The starting design was a 65-residue minibinder set against a tRNA-intron lyase from the TACK group of archaea.

Target sequence: MLITLSNSKPQIKGEVREKFVIVKGEDAIRVRQLGYYGEVDERGNVVLDPVEAAYLLERGLLTVEVEGKPLSFSEFTSLMLNRNPKFWLRYLIYSDLKKRGYIVKPGFSTDEVEFRLYRRGAEAGREGAKYIVFGVVEGEPIDLRTLIEKAREARNLRKELITAIIDAQGEVCYYSVTLSEL

Starting binder: MIYLYIKNASEKGEPLIFFIEEDDDNYEVKAYFKKIGDKSYLYLNYEDEDGNEKEIVFTFIKFKK

The two are predicted to dock like this:
Amino acid sequence: MLITLSNSKPQIKGEVREKFVIVKGEDAIRVRQLGYYGEVDERGNVVLDPVEAAYLLERGLLTVEVEGKPLSFSEFTSLMLNRNPKFWLRYLIYSDLKKRGYIVKPGFSTDEVEFRLYRRGAEAGREGAKYIVFGVVEGEPIDLRTLIEKAREARNLRKELITAIIDAQGEVCYYSVTLSEL
Amino acid sequence: MIYLYIKNASEKGEPLIFFIEEDDDNYEVKAYFKKIGDKSYLYLNYEDEDGNEKEIVFTFIKFKK
């Protein structure tokens, strides 16, 4: 039997600030406990990447506001897309990996389709990410210099490179990439 | 500049299939593809800044959880 008790579990609240979503106070502690989301800032707030916020919003675990007004998922994602044209590609990969049960952290820039991925079963806070995920779109050109740079960067960080390949239907396939150089 | 295009990833097929396109008059870089078993190999043969011949090989294998 489903009982619509809208307050059976307090919602975590976030506020849009520039390119991110800020979670304050007790909610910051709660959102970290949910799945190692976001990064803690110097004030103890949690700063969520747009894809992290979108994922939590879509699952009903987070409410997101702008100037006190709550946004629907479609309103929030439209806003994020206006600010970053890569948002949807990033979200497709992020959400797919989250649904598969991984801990996923944003890469070093929100302007790239890149994530830090933990091994399955990793204990958050006790180990670092094992993989760098780099997203590409099937049928679109990939500059080979970029692929070489990503593979070398992953190796320098002692991580494994994974290419996430998005097709026209939004399905994502993953391939491990090993680089050998003379 | 050399561009790579990926095909058939969506079929969850064994190896990736690559198409390679050279942009403009870059004749110093050779790129080719081989598929052997469940692995896809992308070879790049080029000459570095010092004139030495170099080879880079990417190996792609389906990521297993």

The binder used two strands to pair backbone to backbone with the target. Its first strand followed the target stretch from Gly139 to Leu144, while its fifth ran antiparallel to the target strand from Tyr174 to the terminal Leu182. Binder side chains such as Ile56, Phe58 and Phe60 lay against a largely hydrophobic surface, including the target's Leu147, Ile148, Val177 and Leu179. Throughout, residues numbered 100 or above are the target's, and lower numbers are the binder's.

All the structures and binding changes described here were computed by a model that scores predicted interfaces, and none was measured.

## Trial 1: positions 61 and 64

With Ile61Lys and Lys64Asn, the design ranked higher than the start. Lys61 kept the main-chain pairing with target Ser176 and added another hydrogen bond involving the backbone there, while position 64 had no lasting contact in either form. Nearby, binder Lys65 left the like-charged Arg100 and formed a backbone hydrogen bond to Tyr102. Ala9 and Ser10 also gained hydrogen bonds, though Leu4 lost its packing against Ile142. The scattered gains cannot be assigned to either edit, and both were carried forward in the new incumbent.

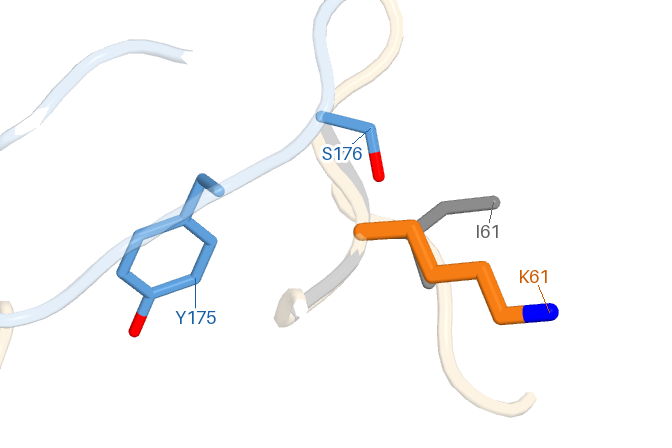
Ile61Lys beside target Tyr175 and Ser176, with the old side chain in gray, the new one in orange and target residues in blue. Here and below, any dashes link polar atoms that lie close in one sampled model; the text goes by what most predictions agree on, which may be fewer bonds.

## Trial 2: positions 8, 16 and 56

The combination of Asn8Gly, Leu16Phe and Ile56Glu scored below the incumbent. Gly8 preserved the backbone hydrogen bond to target Glu138, but Phe16 lost the contact leucine had made with Tyr175. Glu56 exchanged hydrophobic packing against Ile148 for a salt bridge to Arg152, which also put it near Glu181. Repulsion and lost packing may have outweighed the new ion pair.

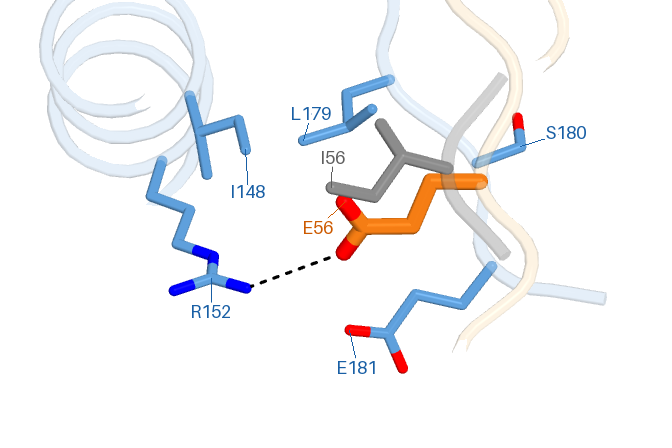
Ile56Glu among target Ile148, Arg152, Leu179 and Glu181.

## Trial 3: positions 9 and 10

Ala9Tyr and Ser10Asn left the ranking essentially unchanged, so the incumbent stayed. Position 9 gave up its contacts with target Ile165 and Tyr175, and position 10 its hydrogen bond to Asp167. Meanwhile binder Asn8 reached Cys173 and Phe63 reached Leu117. Either these gains compensated, or the original contacts contributed little.

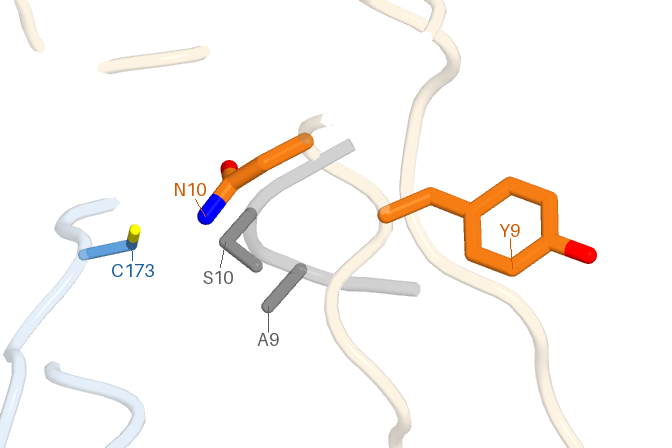
Ala9Tyr and Ser10Asn near target Cys173, with the old binder laid onto the new pose.

## Trial 4: positions 8, 15 and 30

Together, Asn8Leu, Pro15Leu and Lys30Glu were expected to enhance affinity. Leu8 retained the backbone hydrogen bond to target Glu138 and now nestled against that residue, Ile165 and Cys173, a plausible gain from putting a nonpolar side chain on a partly greasy patch. Leu15 only grazed Tyr175, and position 30 remained out of contact.

Elsewhere in the binder, Gly13 hydrogen-bonded to Tyr175, Tyr46 met Leu144 and Glu49 formed a salt bridge with Arg145, while Ala9 and Ser10 let go. Leu8 offered the most direct explanation, though it was not tested alone. All three edits entered the incumbent.

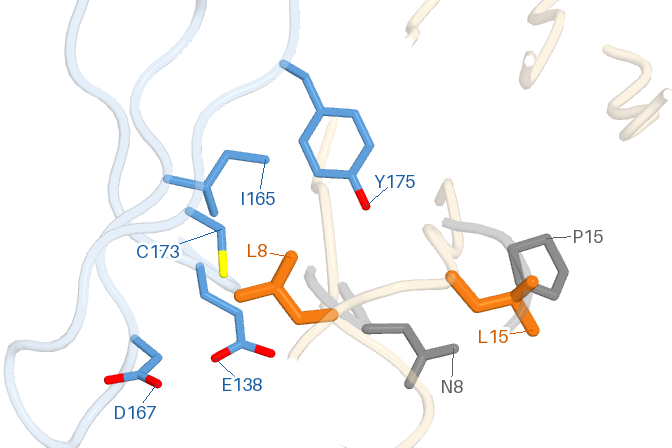
Asn8Leu and Pro15Leu with target Glu138, Ile165, Cys173 and Tyr175.

## Trial 5: positions 2, 5 and 49

The variant bearing Ile2Tyr, Tyr5Lys and Glu49Tyr ranked lower. The binder's first strand slipped by two residues, so that Leu4 replaced Ile2 as the backbone partner of target Leu144, and Ile6 paired with Ile142 instead of Gly139. Lys5 lay against Ile142, without the tyrosine ring's cover of Gly139 through Pro141, and Tyr2 moved to Arg145 and Ile148. Tyr49 also forfeited the salt bridge. Both the altered register and the missing charge could have contributed.

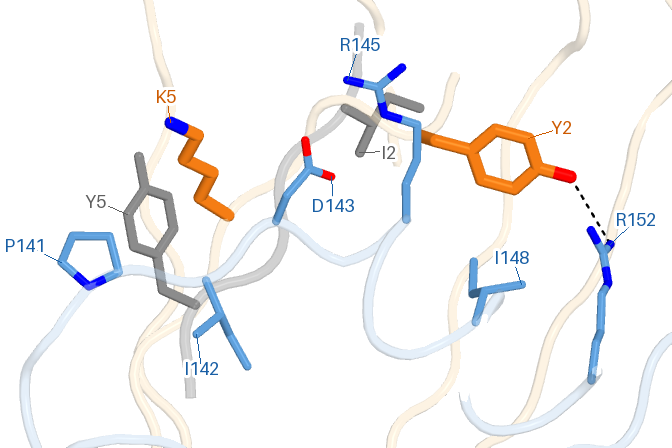
Ile2Tyr and Tyr5Lys near target Pro141, Ile142, Arg145 and Ile148, with the old binder overlaid on the new pose.

## Trial 6: positions 9 and 56

Ala9Lys with Ile56Leu was inferior by the score. Position 9 had no persistent contact before or after, and Leu56 touched the same target residues as isoleucine: Ile148, Leu179 and Glu181. The losses were indirect, as binder Tyr46 and Phe58 left Leu144 and the Glu49 salt bridge opened. Isoleucine's beta branching may suit this strand better, but the local contacts did not explain the drop.

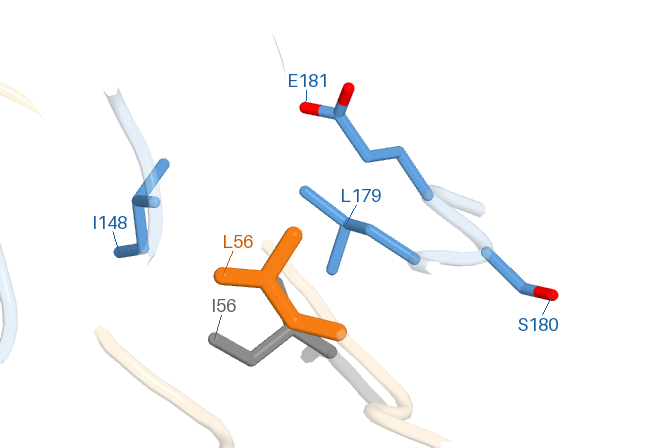
Ile56Leu against target Ile148, Leu179 and Glu181.

## Trial 7: positions 1, 14 and 57

Met1Lys, Glu14Lys and Val57Leu scored level with the incumbent and were not kept. Lys1 turned a packing contact with target Asp143 into a salt bridge, which may be worth little at a chain end. Position 14 still only brushed Tyr175. Leu57 preserved the main-chain pairing with Ser180, an interaction that does not require valine.

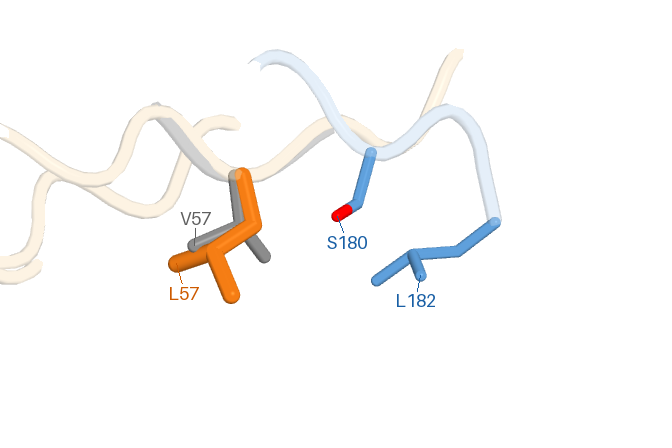
Val57Leu beside target Ser180 and Leu182.

## Trial 8: positions 4 and 5

Leu4Phe and Tyr5Gln gave a design expected to be a weaker binder. The first strand again shifted register, with Phe4 pairing with and leaning on target Leu144, and Ile6 pairing with Ile142. Gln5 touched Ile142 in place of the Gly139 to Pro141 segment, and binder Tyr3 lost Pro141. The new contacts apparently did not make up for removing the tyrosines from that loop.

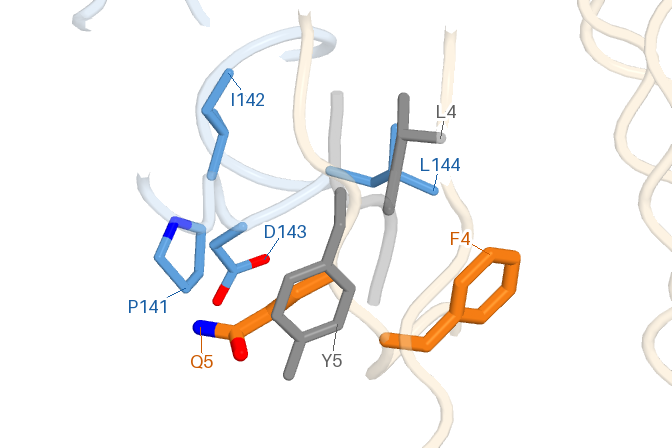
Leu4Phe and Tyr5Gln along target Pro141 to Leu144, with the old binder superposed on the new pose.

## Trial 9: positions 8, 14 and 44

After Leu8Phe, Glu14Gln and Leu44Met, the design ranked far lower. Phe8 abandoned target Glu138 and Cys173, settling among Val136, Ile142 and Ile165 and pairing with Gly139. The strand slid with it, and binder Ile2 lost Leu144 to Leu4. Gln14 and Met44 kept their predecessors' contacts, which suggests that the larger ring at position 8 pulled the strand out of register.

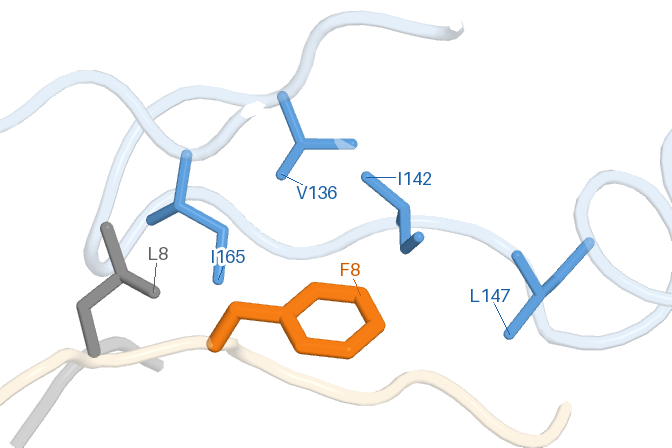
Leu8Phe among target Val136, Ile142 and Ile165, with the old binder laid onto the new pose.

## Trial 10: positions 5 and 58

Tyr5His and Phe58Val were expected to reduce affinity. His5 retained only Pro141 from the target loop that tyrosine had covered. Phe58 had spanned Leu144, Leu147, Ile148, Val177 and Leu179, whereas valine reached just Leu179. Binder Phe60 picked up Leu147, but Tyr46 lost Leu144 and the Glu49 salt bridge broke. The smaller side chains probably left the interface underfilled.

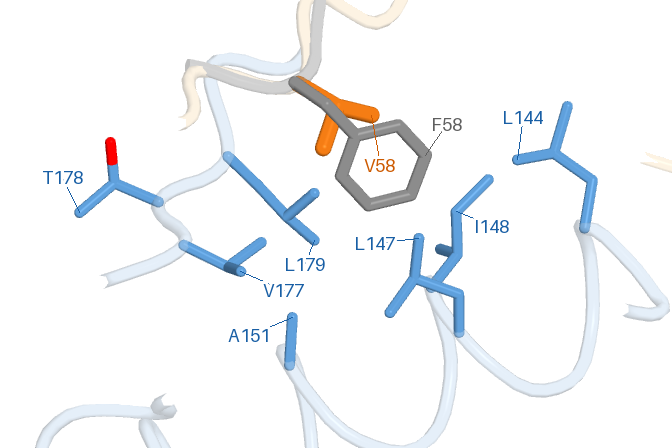
Phe58Val facing target Leu144, Leu147, Ile148, Val177 and Leu179.

## Trial 11: positions 6, 59 and 63

The set Ile6Phe, Thr59Gln and Phe63Trp scored far below the incumbent. Locally, little looked amiss: Phe6 added target Val136 and Ile165, Gln59 kept its pairing with Thr178, and Trp63 added Tyr102 to the phenylalanine's contacts. However, binder Leu16 lost Tyr175, Tyr46 lost Leu144 and Glu49 lost Arg145. The bulkier rings may have wedged other parts of the binder away, although the contacts hardly account for so large a fall.

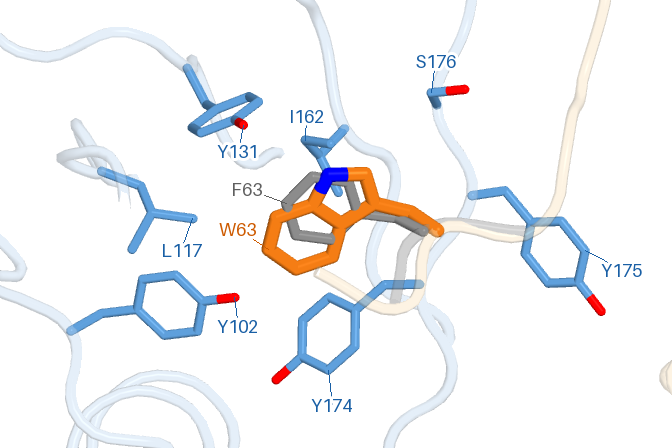
Phe63Trp amid target Tyr102, Leu117, Tyr131, Ile162, Tyr174 and Tyr175.

## Trial 12: positions 3, 56 and 58

A design with Tyr3Lys, Ile56Ala and Phe58Leu ranked lower. Lys3 lost target Pro141 and only skimmed Asp143, and the first strand slipped once more. Ala56 no longer reached Ile148, while Leu58 held Leu147, Val177 and Leu179 but released Leu144 and Ile148. Each edit removed packing, so the cost may have been shared.

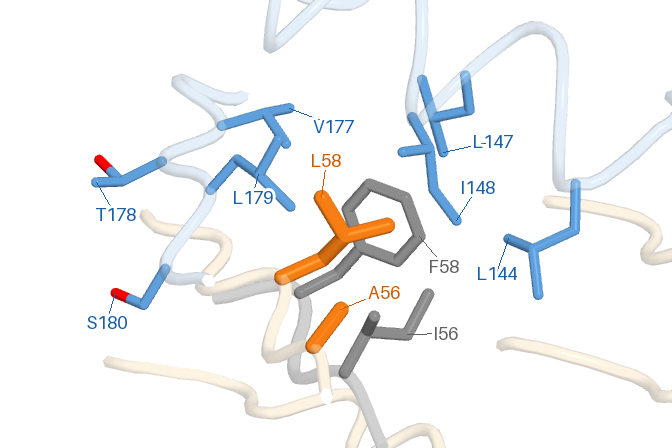
Phe58Leu and Ile56Ala opposite target Leu144, Leu147, Ile148, Val177 and Leu179.

## Trial 13: positions 14 and 60

Glu14Leu and Phe60Pro were expected to reduce affinity sharply. Leu14 made firmer contact with target Tyr175, but Pro60 lost the phenylalanine's hold on Val177. The whole pose shifted, taking binder Leu44 and Tyr46 off Leu144. Proline lacks an amide hydrogen and constrains the backbone, so distortion of the fifth strand is a likely explanation.

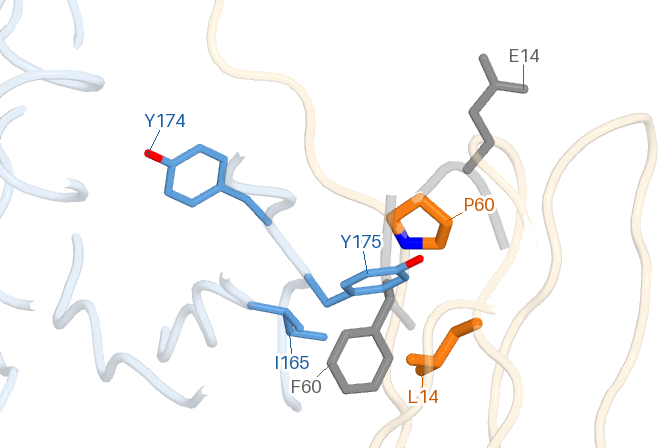
Phe60Pro and Glu14Leu near target Ile165, Tyr174 and Tyr175, with the old binder overlaid on the new pose.

## Trial 14: positions 12 and 65

Lys12Arg and Lys65Gln made no appreciable difference to the score and were not adopted. Arg12 lost a marginal contact with target Cys173. Gln65 kept the backbone hydrogen bonds to Tyr102 and Arg120, and both touched and hydrogen-bonded to Tyr131. As at the other terminus, an added polar interaction brought no evident net benefit.

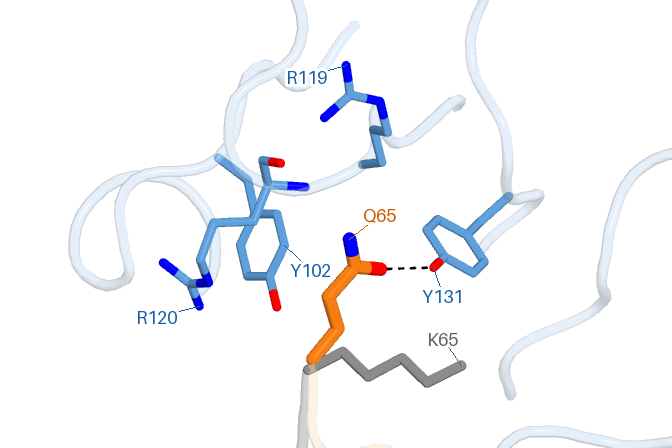
Lys65Gln with target Tyr102, Arg120 and Tyr131.

## Trial 15: positions 56, 60 and 62

The variant with Ile56Val, Phe60Gln and Lys62Pro was far inferior by the score. Val56 made only glancing contacts, Gln60 lost target Val177, and Pro62 traded packing against Tyr175 for a backbone hydrogen bond to Arg100. Binder Glu55 and Val57 lost their pairing with Leu182 and Ser180, and Glu53 took over at Leu182. Reduced hydrophobic bulk and a proline in the strand probably combined to unseat it.

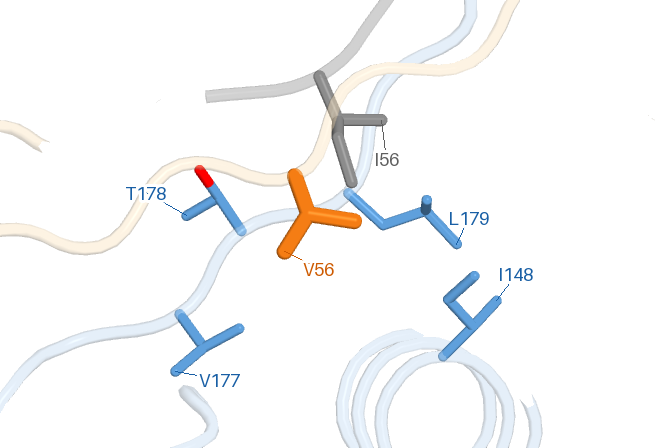
Ile56Val near target Ile148 and Val177 to Leu179, with the old binder superposed on the new pose.

## Trial 16: positions 3, 16 and 59

Tyr3Pro, Leu16Val and Thr59Glu scored below the incumbent. Pro3 lost target Pro141 and Asp143, the pose moved, and the first strand slipped to pair Leu4 with Leu144. The shorter Val16 no longer reached Tyr175. Glu59 kept its main-chain bond to Thr178, making the other two edits the more visible liabilities.

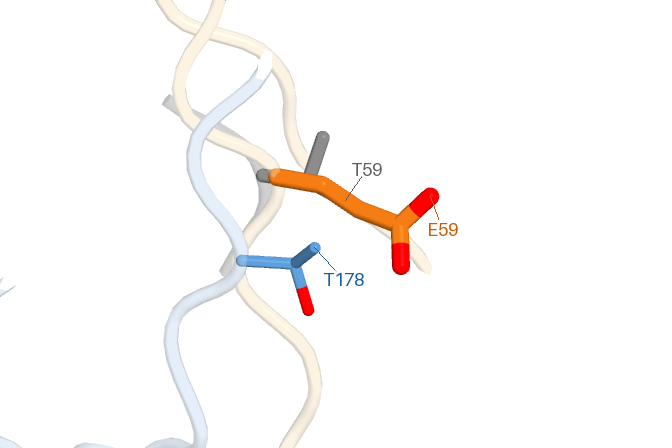
Thr59Glu beside target Thr178.

## Trial 17: positions 1 and 16

With Met1Val and Leu16Met, the ranking was about the same and the incumbent stood. Val1 had only faint contact with target Asp143 and Arg145. Met16 maintained the packing against Tyr175, which binder Leu8 now also touched. Flexible methionine seemed able to stand in for leucine, where phenylalanine and valine had lost contact.

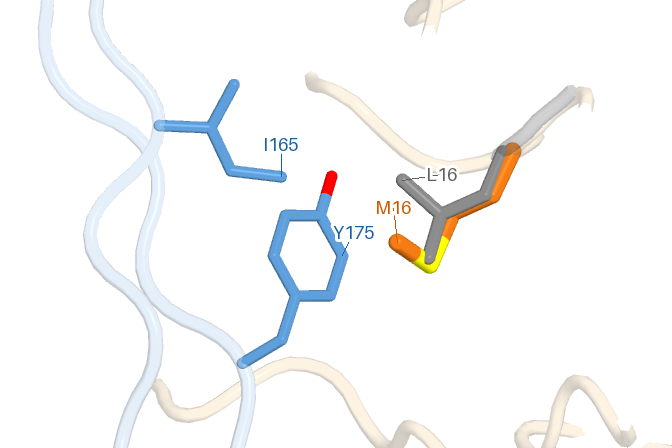
Leu16Met next to target Ile165 and Tyr175.

## Trial 18: positions 4 and 49

Leu4Glu and Glu49Val yielded a design expected to be a weaker binder. Glu4 paired with target Leu144 instead of Ile142, displacing binder Ile2, and Tyr3 lost Pro141. Val49 could not form the salt bridge to Arg145. A charge beside hydrophobic target residues and the missing ion pair were both plausible costs.

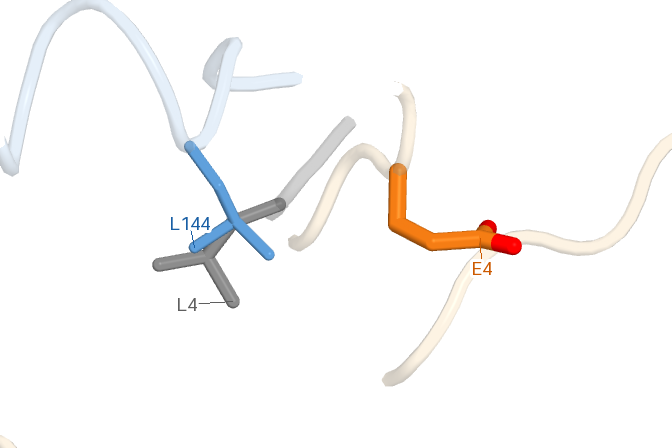
Leu4Glu at target Leu144, with the old binder laid onto the new pose.

## What the predictions favor

The best design overall came from trial 4 and carried Asn8Leu, Pro15Leu, Lys30Glu, Ile61Lys and Lys64Asn. It ranked far higher than the start, and its interface was predicted with confidence.

Final binder: MIYLYIKLASEKGELLIFFIEEDDDNYEVEAYFKKIGDKSYLYLNYEDEDGNEKEIVFTFKKFNK

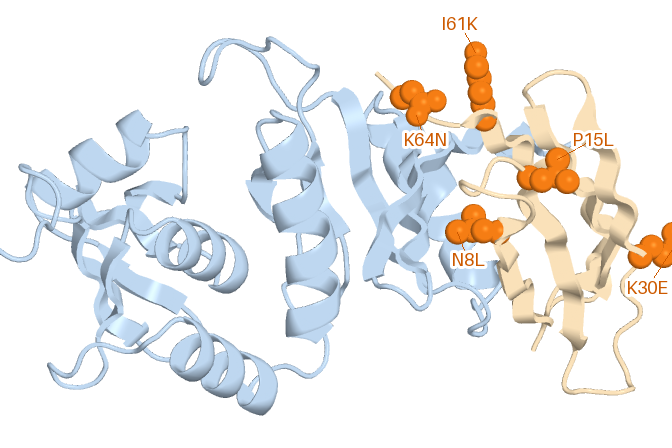
The final complex, with the target in pale blue, the binder in pale orange and side chains that differ from the start as orange spheres.

Against this target, the predictions favor two well-registered strands with hydrophobic packing between them, although the grouped edits leave individual preferences as inferences. On the first strand, binder Ile2, Leu4 and Ile6 should pair with target Leu144, Ile142 and Gly139, with tyrosines at positions 3 and 5 covering the loop around Pro141. Position 8 suits a medium aliphatic side chain such as leucine against Ile165 and Cys173.

On the fifth strand, the favored pattern is backbone pairing through positions 55, 57, 59, 61 and 63, with isoleucine at 56 and phenylalanines at 58, 60 and 63 filling the nonpolar surface. Leucine or methionine at 16 supports target Tyr175, and glutamate at 49 complements Arg145. The binder's termini and the loop positions around 9 to 14 appear more forgiving, with little to gain from extra polar contacts at the ends.

The changes to avoid are prolines within the pairing strands, smaller side chains at 56, 58 or 60, bulkier rings at 6, 8 or 63, acidic residues at 4 or 56, and anything that slides the first strand out of register.